The target is a STAS/SEC14 domain-containing protein from Phyllobacteriaceae.

Target sequence: MNFLDAVPAVRRIDTDREDLFAVDIVGHVAAADAENLFGLLEAAYALHPKLDVLVRLIDHDGVDWPHVSDETARQGTAHALEHVRRCAAVGDPDWIPYAQGFFATPPPFELRHFDREDEAAAWRWLDARPAKPP

Starting nanobody, numbered sequentially along its chain: QWQLVESGGGLVQAGGSLRLSCTASGYTIRYLDMGWYRQTAGNEREWVAFISRGGMTEYADSVKGRFTISRDNAKNTVYLQMNSLKPEDTAVYYCAALFLGPLTWKHWGQGTPVTVSS

Predicted structure:
């Protein structure tokens, strides 16, 4: 228990593409981690006007939205709608159809879910490979 | 068509208890983080309690130890048990579905008023 407390909620994945933002999301995302993730994405948008995204969801248990500033969440989402071209979500149950049903408008980017055992298909869809882990 | 409906508010004396309910229709809350907020006249909505999709809970300091949030995904309902109520708990209470996105990042119910008299 104690030595597992250090696993970071948000962890970047290096890839063979400069215009792909890849990340692990582990467990519950604290507000500070969520705001840091939005900041990392903003830096990526500044370098790449159009960006592909890969998210691996590992035991994901939501985000501490009450403590994320409304301005950060609103701006971060608006910029994702502007800059993201494709997003692959890997792992955990597929909630994307439910999310699409709740929106007043569908997002302007392509969003696909892949089961954890089908992660390779997500990388193929994005025409990308993870860099060799250290 | 899809909406959240709060109920259970009313007038109660200080030290009393109320249980608020929030039932979703048109969609399932199973994959959503949920929250309770409250608002007094002339102020912004204030966060009160949070429950993640997996059942992890958090509370504002002002209600910690007195309020309990829970969820029943089979009934598509979130609850707020409010004990040891104080006059400063007087507000309109709103249920929210918490989702990523500026247009739908919070999906609100219509509110249920709670008045705590001294």

All structures and effects on binding described here are computed by a structure prediction model, not measured.

## Candidate 1: D33M

D33M, in the binder's CDR1, is predicted to be harmful. In the starting design, which serves as the template, D33 lies against target G62 and forms a hydrogen bond to the backbone of target V63. Methionine has no carboxylate to accept that bond, which may be why the candidate cannot be placed reliably on the target.

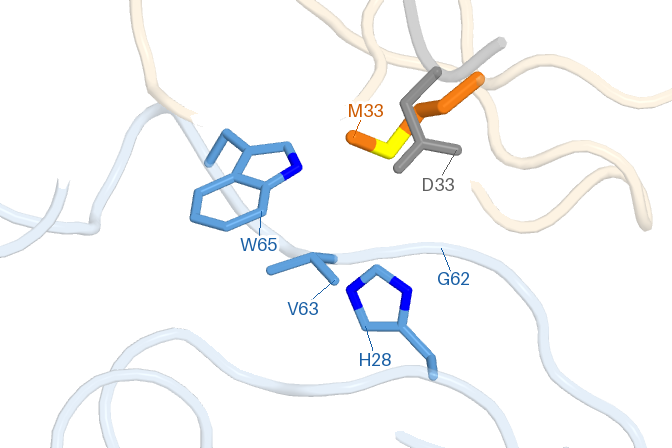
D33M near target G62 and V63, with the old side chain in gray, the new one in orange and target residues in blue. Only one of the repeated predictions is pictured each time, with dashes for its possible hydrogen bonds; the description keeps to bonds found in a majority of the models.

## Candidate 2: D33N

With D33N, the predicted effect is very harmful. Asparagine is close to aspartate in size and shape, yet no dependable binding mode emerges. Its neutral amide is a weaker hydrogen bond acceptor, so the backbone of target V63 seems to call for the charged group itself.

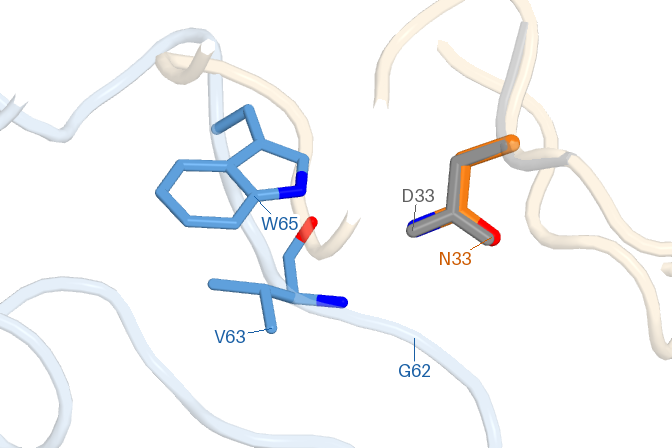
D33N laid onto the template's pose, beside target G62, V63 and W65.

## Candidate 3: D33K

D33K is predicted to be very harmful. Lysine reverses the charge and puts a long hydrogen bond donor where a short acceptor meets the backbone of target V63. It probably cannot stand in for aspartate, and the binder's placement becomes uncertain. The template keeps D33.

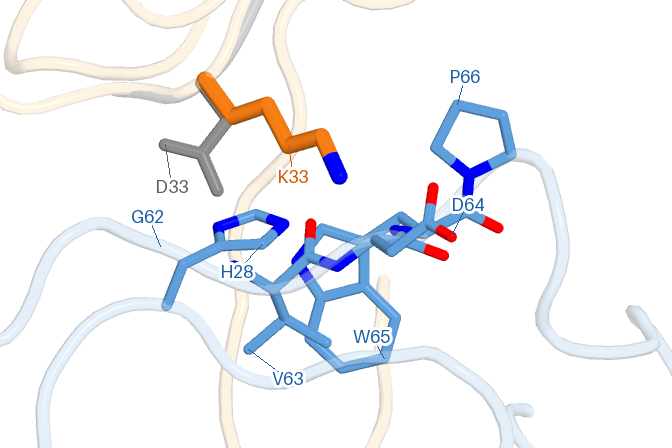
D33K superimposed on the template's pose, with target H28 and the stretch from G62 to P66.

## Candidate 4: L98K

In CDR3, L98K comes out as very harmful in the prediction. Binder L98 rests on target W65, a good match between a branched hydrocarbon and an aromatic ring. The lysine candidate has no well-defined complex, plausibly because burying a charge against that ring is costly.

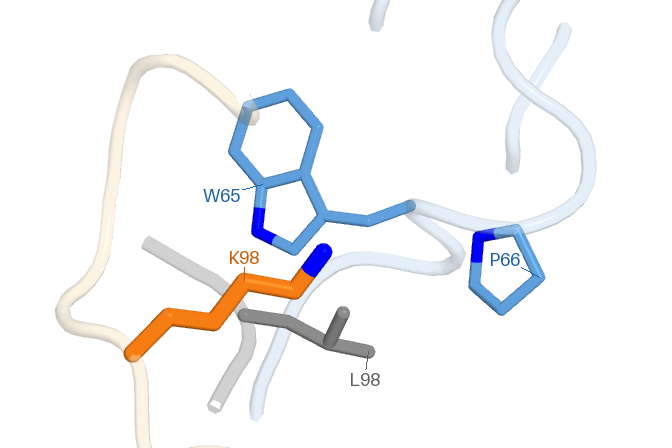
L98K next to target W65 and P66.

## Candidate 5: L100N

The substitution L100N is expected to do considerable harm. Binder L100 also touches target W65 in the template, and with asparagine there the model cannot settle on a placement. A small polar amide is probably a poor replacement for nonpolar bulk on this part of the target.

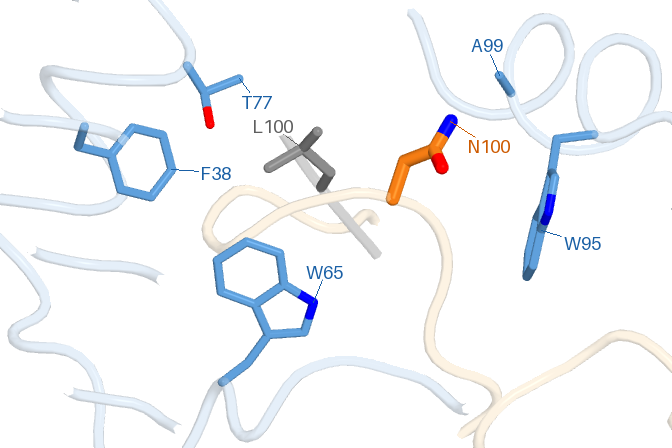
L100N among target F38, W65, T77, W95 and A99.

## Candidate 6: F99N

F99N is predicted to be harmful. Binder F99 makes an aromatic contact with target W95, whereas the asparagine candidate yields no trustworthy structure from which to read contacts. Lost hydrophobic surface is a reasonable explanation, and phenylalanine stays.

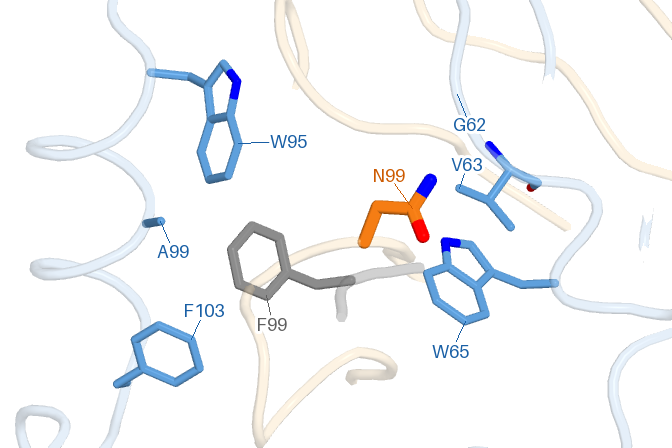
F99N laid onto the template's pose, near target W65, W95, A99 and F103.

## Candidate 7: S52L

The prediction for S52L, in CDR2, is that it is very harmful. Binder S52 only grazes target D61, yet leucine leaves the complex unresolved. A light contact does not always mean spare room: serine may suit this spot because it is small.

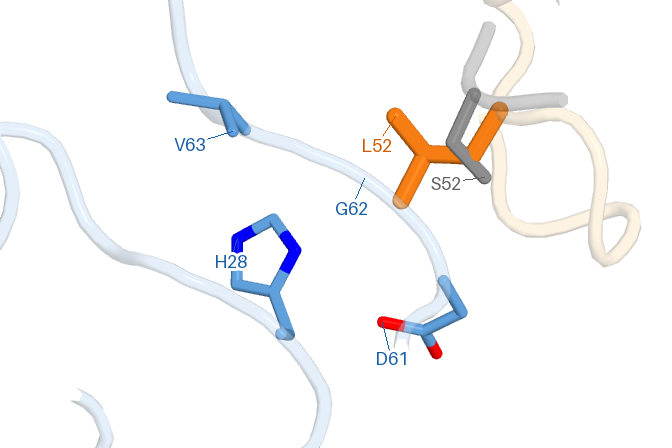
S52L beside target H28, D61, G62 and V63.

## Candidate 8: K106L

K106L is computed to be harmful. Binder K106, in CDR3, forms a salt bridge with target D70, a pairing that uncharged leucine cannot make. The candidate has no reliable bound arrangement, which suggests that the charge pair helps hold the loop on the target. The starting design remains the template.

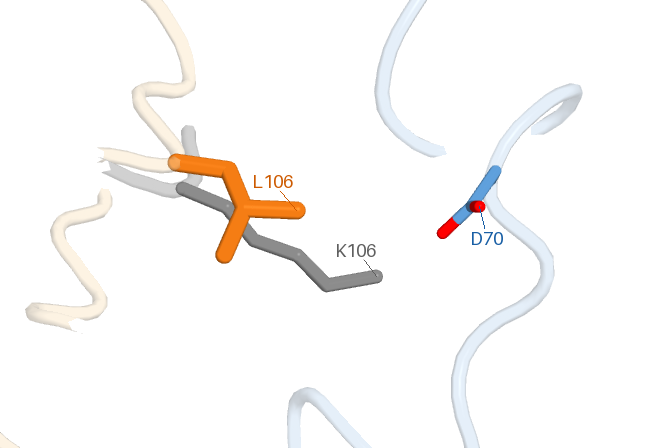
K106L overlaid on the template's pose, opposite target D70.

## Candidate 9: T104N

T104N, in CDR3, is predicted to be very helpful. Neither threonine nor asparagine at this position keeps a consistent contact with the target. The binder does shift its pose, however: binder P102 gains a contact with target L81, while binder F99 loses its contact with target W95.

These contacts do not explain so large a gain. Asparagine tolerates backbone turns that the branched threonine disfavors, so an effect on loop shape is possible, though unproven. The T104N candidate becomes the template.

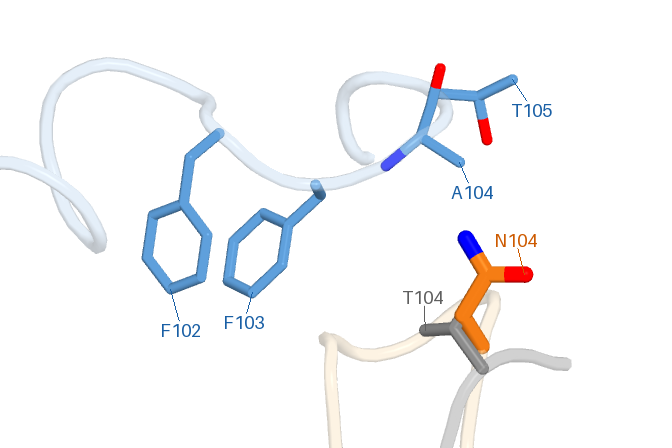
The binder's T104N substitution, with target F102, F103, A104 and T105.

## Candidate 10: F50Q

On the new template, F50Q is expected to be very harmful. The ring of binder F50, in CDR2, lies against target H28 and P66, both of which offer ring surfaces to an aromatic partner. Glutamine is flexible and polar, and the loss of that packing may be why no convincing complex is found.

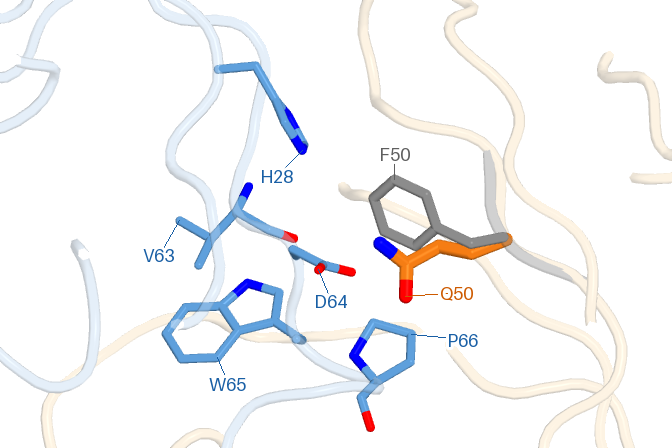
F50Q laid onto the template's pose, near target H28, V63 and P66.

## Candidate 11: M56S

M56S also does great harm to predicted binding. Binder M56 extends from CDR2 to meet target H28. Serine is probably too short and too polar to cover the histidine ring in the same way, and the binder's position becomes doubtful. M56 is retained.

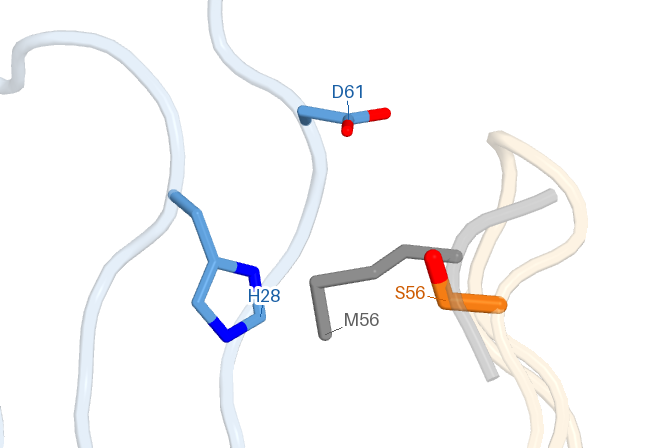
M56S with target H28 and D61.

## Candidate 12: L100W

L100W is predicted to be helpful. In the shifted pose of the current template, binder L100 has no lasting contact with the target. Tryptophan reaches target F38, W65, T77 and A80, and adds a hydrogen bond to T77. Elsewhere, binder Y31 gains a contact with target P93, binder R53 forms a salt bridge with target D92, and binder W105 meets target R74.

The large indole appears to fill a mostly nonpolar recess while offering a polar NH to the threonine. Set beside L100N on the earlier template, this suggests that hydrogen bonding capacity is useful here only when it comes with hydrophobic bulk. The template now carries L100W/T104N.

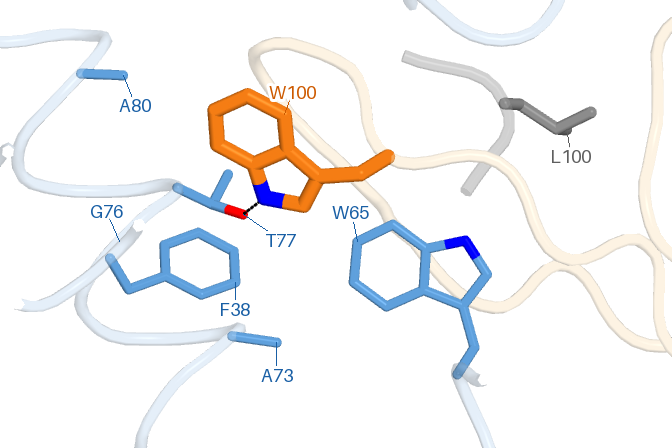
L100W, with the previous binder laid onto the new pose, among target F38, W65, T77 and A80.

## Candidate 13: W105F

W105F is predicted to be harmless, with no clear gain either. Binder W105 lies along target W65, D70, A73 and R74, and phenylalanine keeps all of these but R74. The contact between binder F99 and target A99 also disappears. A smaller aromatic ring seems to supply the packing that matters here, but without an improvement the template keeps W105.

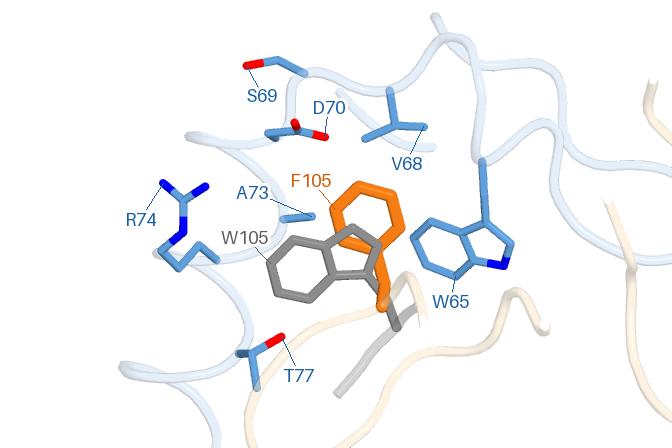
W105F against target W65, D70, A73 and R74.

## Candidate 14: S52N

S52N is computed to be very harmful. In this template, binder S52 sits against target D61 and is hydrogen bonded to it. Asparagine can also donate hydrogen bonds, yet the candidate has no credible placement. Together with S52L, this points to a need for serine's compact size and hydroxyl geometry that polarity alone cannot meet.

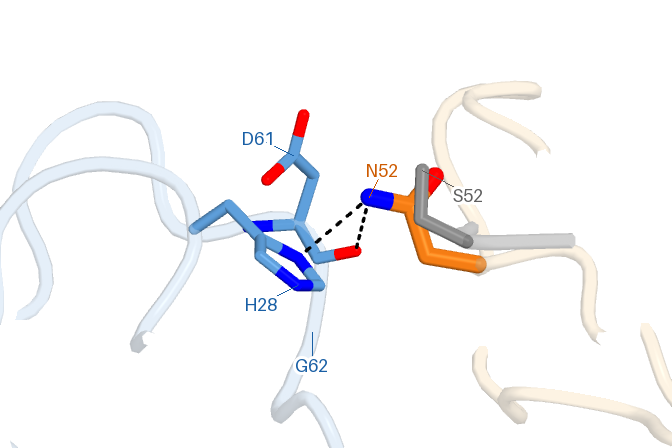
S52N near target H28, D61 and G62.

## Candidate 15: F50H

The predicted effect of F50H is very harmful. Binder F50 now touches target H28, V63 and P66. Histidine keeps the P66 contact and makes a hydrogen bond to the V63 backbone, but gives up the packing on H28 and V63. The pose shifts, bringing binder W105 to target F103, while binder Y31, L32 and W47 part from target Y98, F102 and H67, respectively.

As with glutamine, a more polar side chain seems unable to replace the phenyl ring. A new hydrogen bond need not repay the packing lost around it.

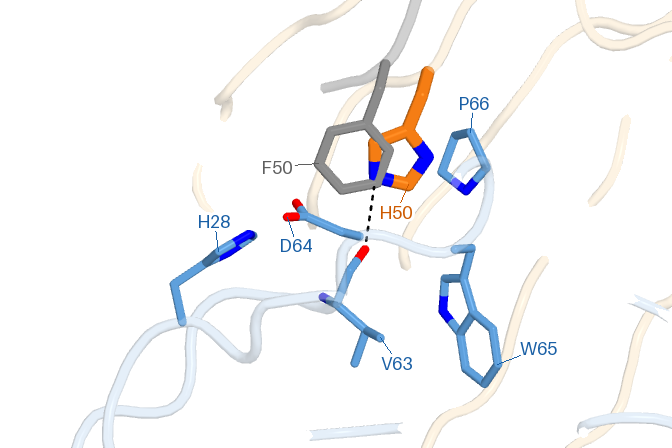
F50H with target H28, V63 and P66.

## Candidate 16: S52D

S52D is predicted to be very harmful. It replaces the hydroxyl that bonds to target D61 with a carboxylate, and the model finds no secure fit. Repulsion between the two acids may contribute, but leucine and asparagine fare badly without any charge, so extra size is the likelier common cause.

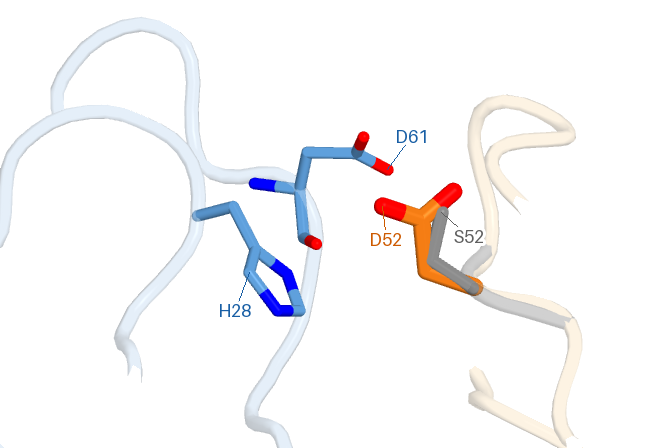
S52D superimposed on the template's pose, beside target H28 and D61.

## Candidate 17: F99M

F99M is expected to be harmless, leaving predicted binding about level. Binder F99 contacts target W95, A99 and F102 in this template, while methionine keeps only the contact with target F102. Given the harm from F99N on the starting design, hydrophobic character may matter more here than the ring itself. The substitution is not carried forward.

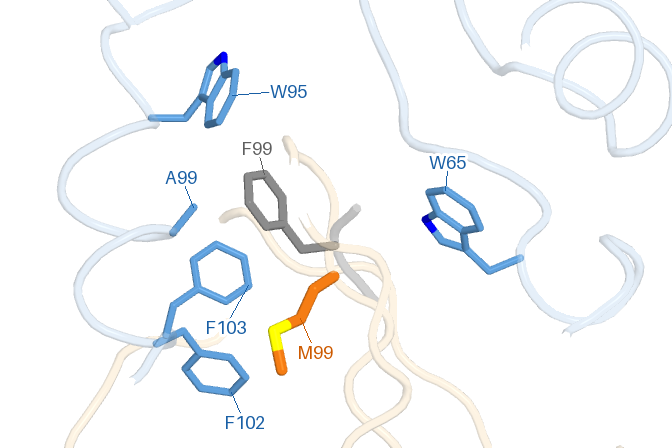
F99M among target W95, A99, F102 and F103.

## Candidate 18: D33Q

D33Q is very harmful according to the prediction. Binder D33 still lies against target G62 and bonds to the backbone of target V63, and glutamine leaves the binding mode undetermined. Methionine, asparagine, lysine and glutamine differ in length and polarity, but all lack the carboxylate, which is probably what this position needs.

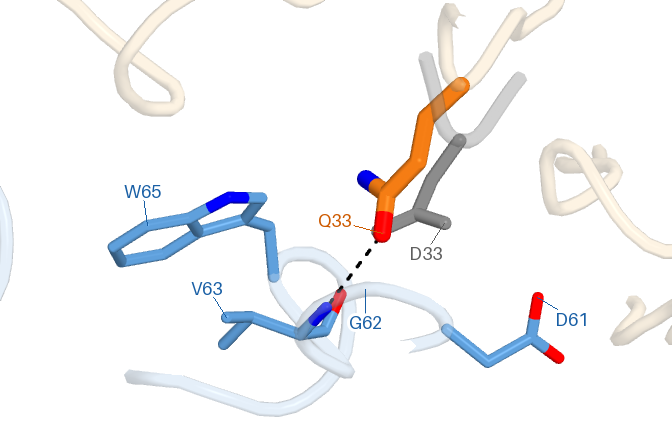
D33Q beside target D61, G62, V63 and W65.

## The resulting design

The best design overall is L100W/T104N. Its predicted binding is far better than that of the starting design, and its interface is modelled with moderate confidence.

Final sequence: QWQLVESGGGLVQAGGSLRLSCTASGYTIRYLDMGWYRQTAGNEREWVAFISRGGMTEYADSVKGRFTISRDNAKNTVYLQMNSLKPEDTAVYYCAALFWGPLNWKHWGQGTPVTVSS

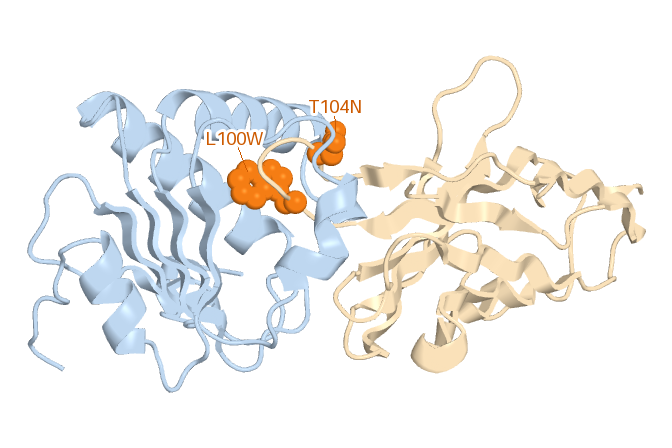
The whole final complex, with the target in pale blue, the binder in pale orange and the substituted side chains W100 and N104 as orange spheres.

## What this target wants from a binder

Along the target loop from H60 to V63, the predictions favor closely matched polar groups. They prefer aspartate at binder position 33 for the backbone of target V63, and a small serine at position 52 for target D61. Nearby, they favor nonpolar cover for target H28 and P66, with phenylalanine at binder position 50 and methionine at 56.

Around target W65 and the neighboring helices, the predictions favor a hydrophobic CDR3. That means leucine at binder position 98 and tryptophan at 100, where it reaches target F38, T77 and A80. There is some latitude at binder position 99, which accepts phenylalanine or methionine, and at 105, which accepts tryptophan or phenylalanine. Lysine at binder position 106 complements target D70, and asparagine is preferred to threonine at binder position 104 despite having no steady partner on the target.

The changes to avoid, on these predictions, are removing the binder's charges at positions 33 and 106, enlarging position 52, and putting polar or charged side chains in place of the hydrophobic ones at 50, 56, 98, 99 and 100.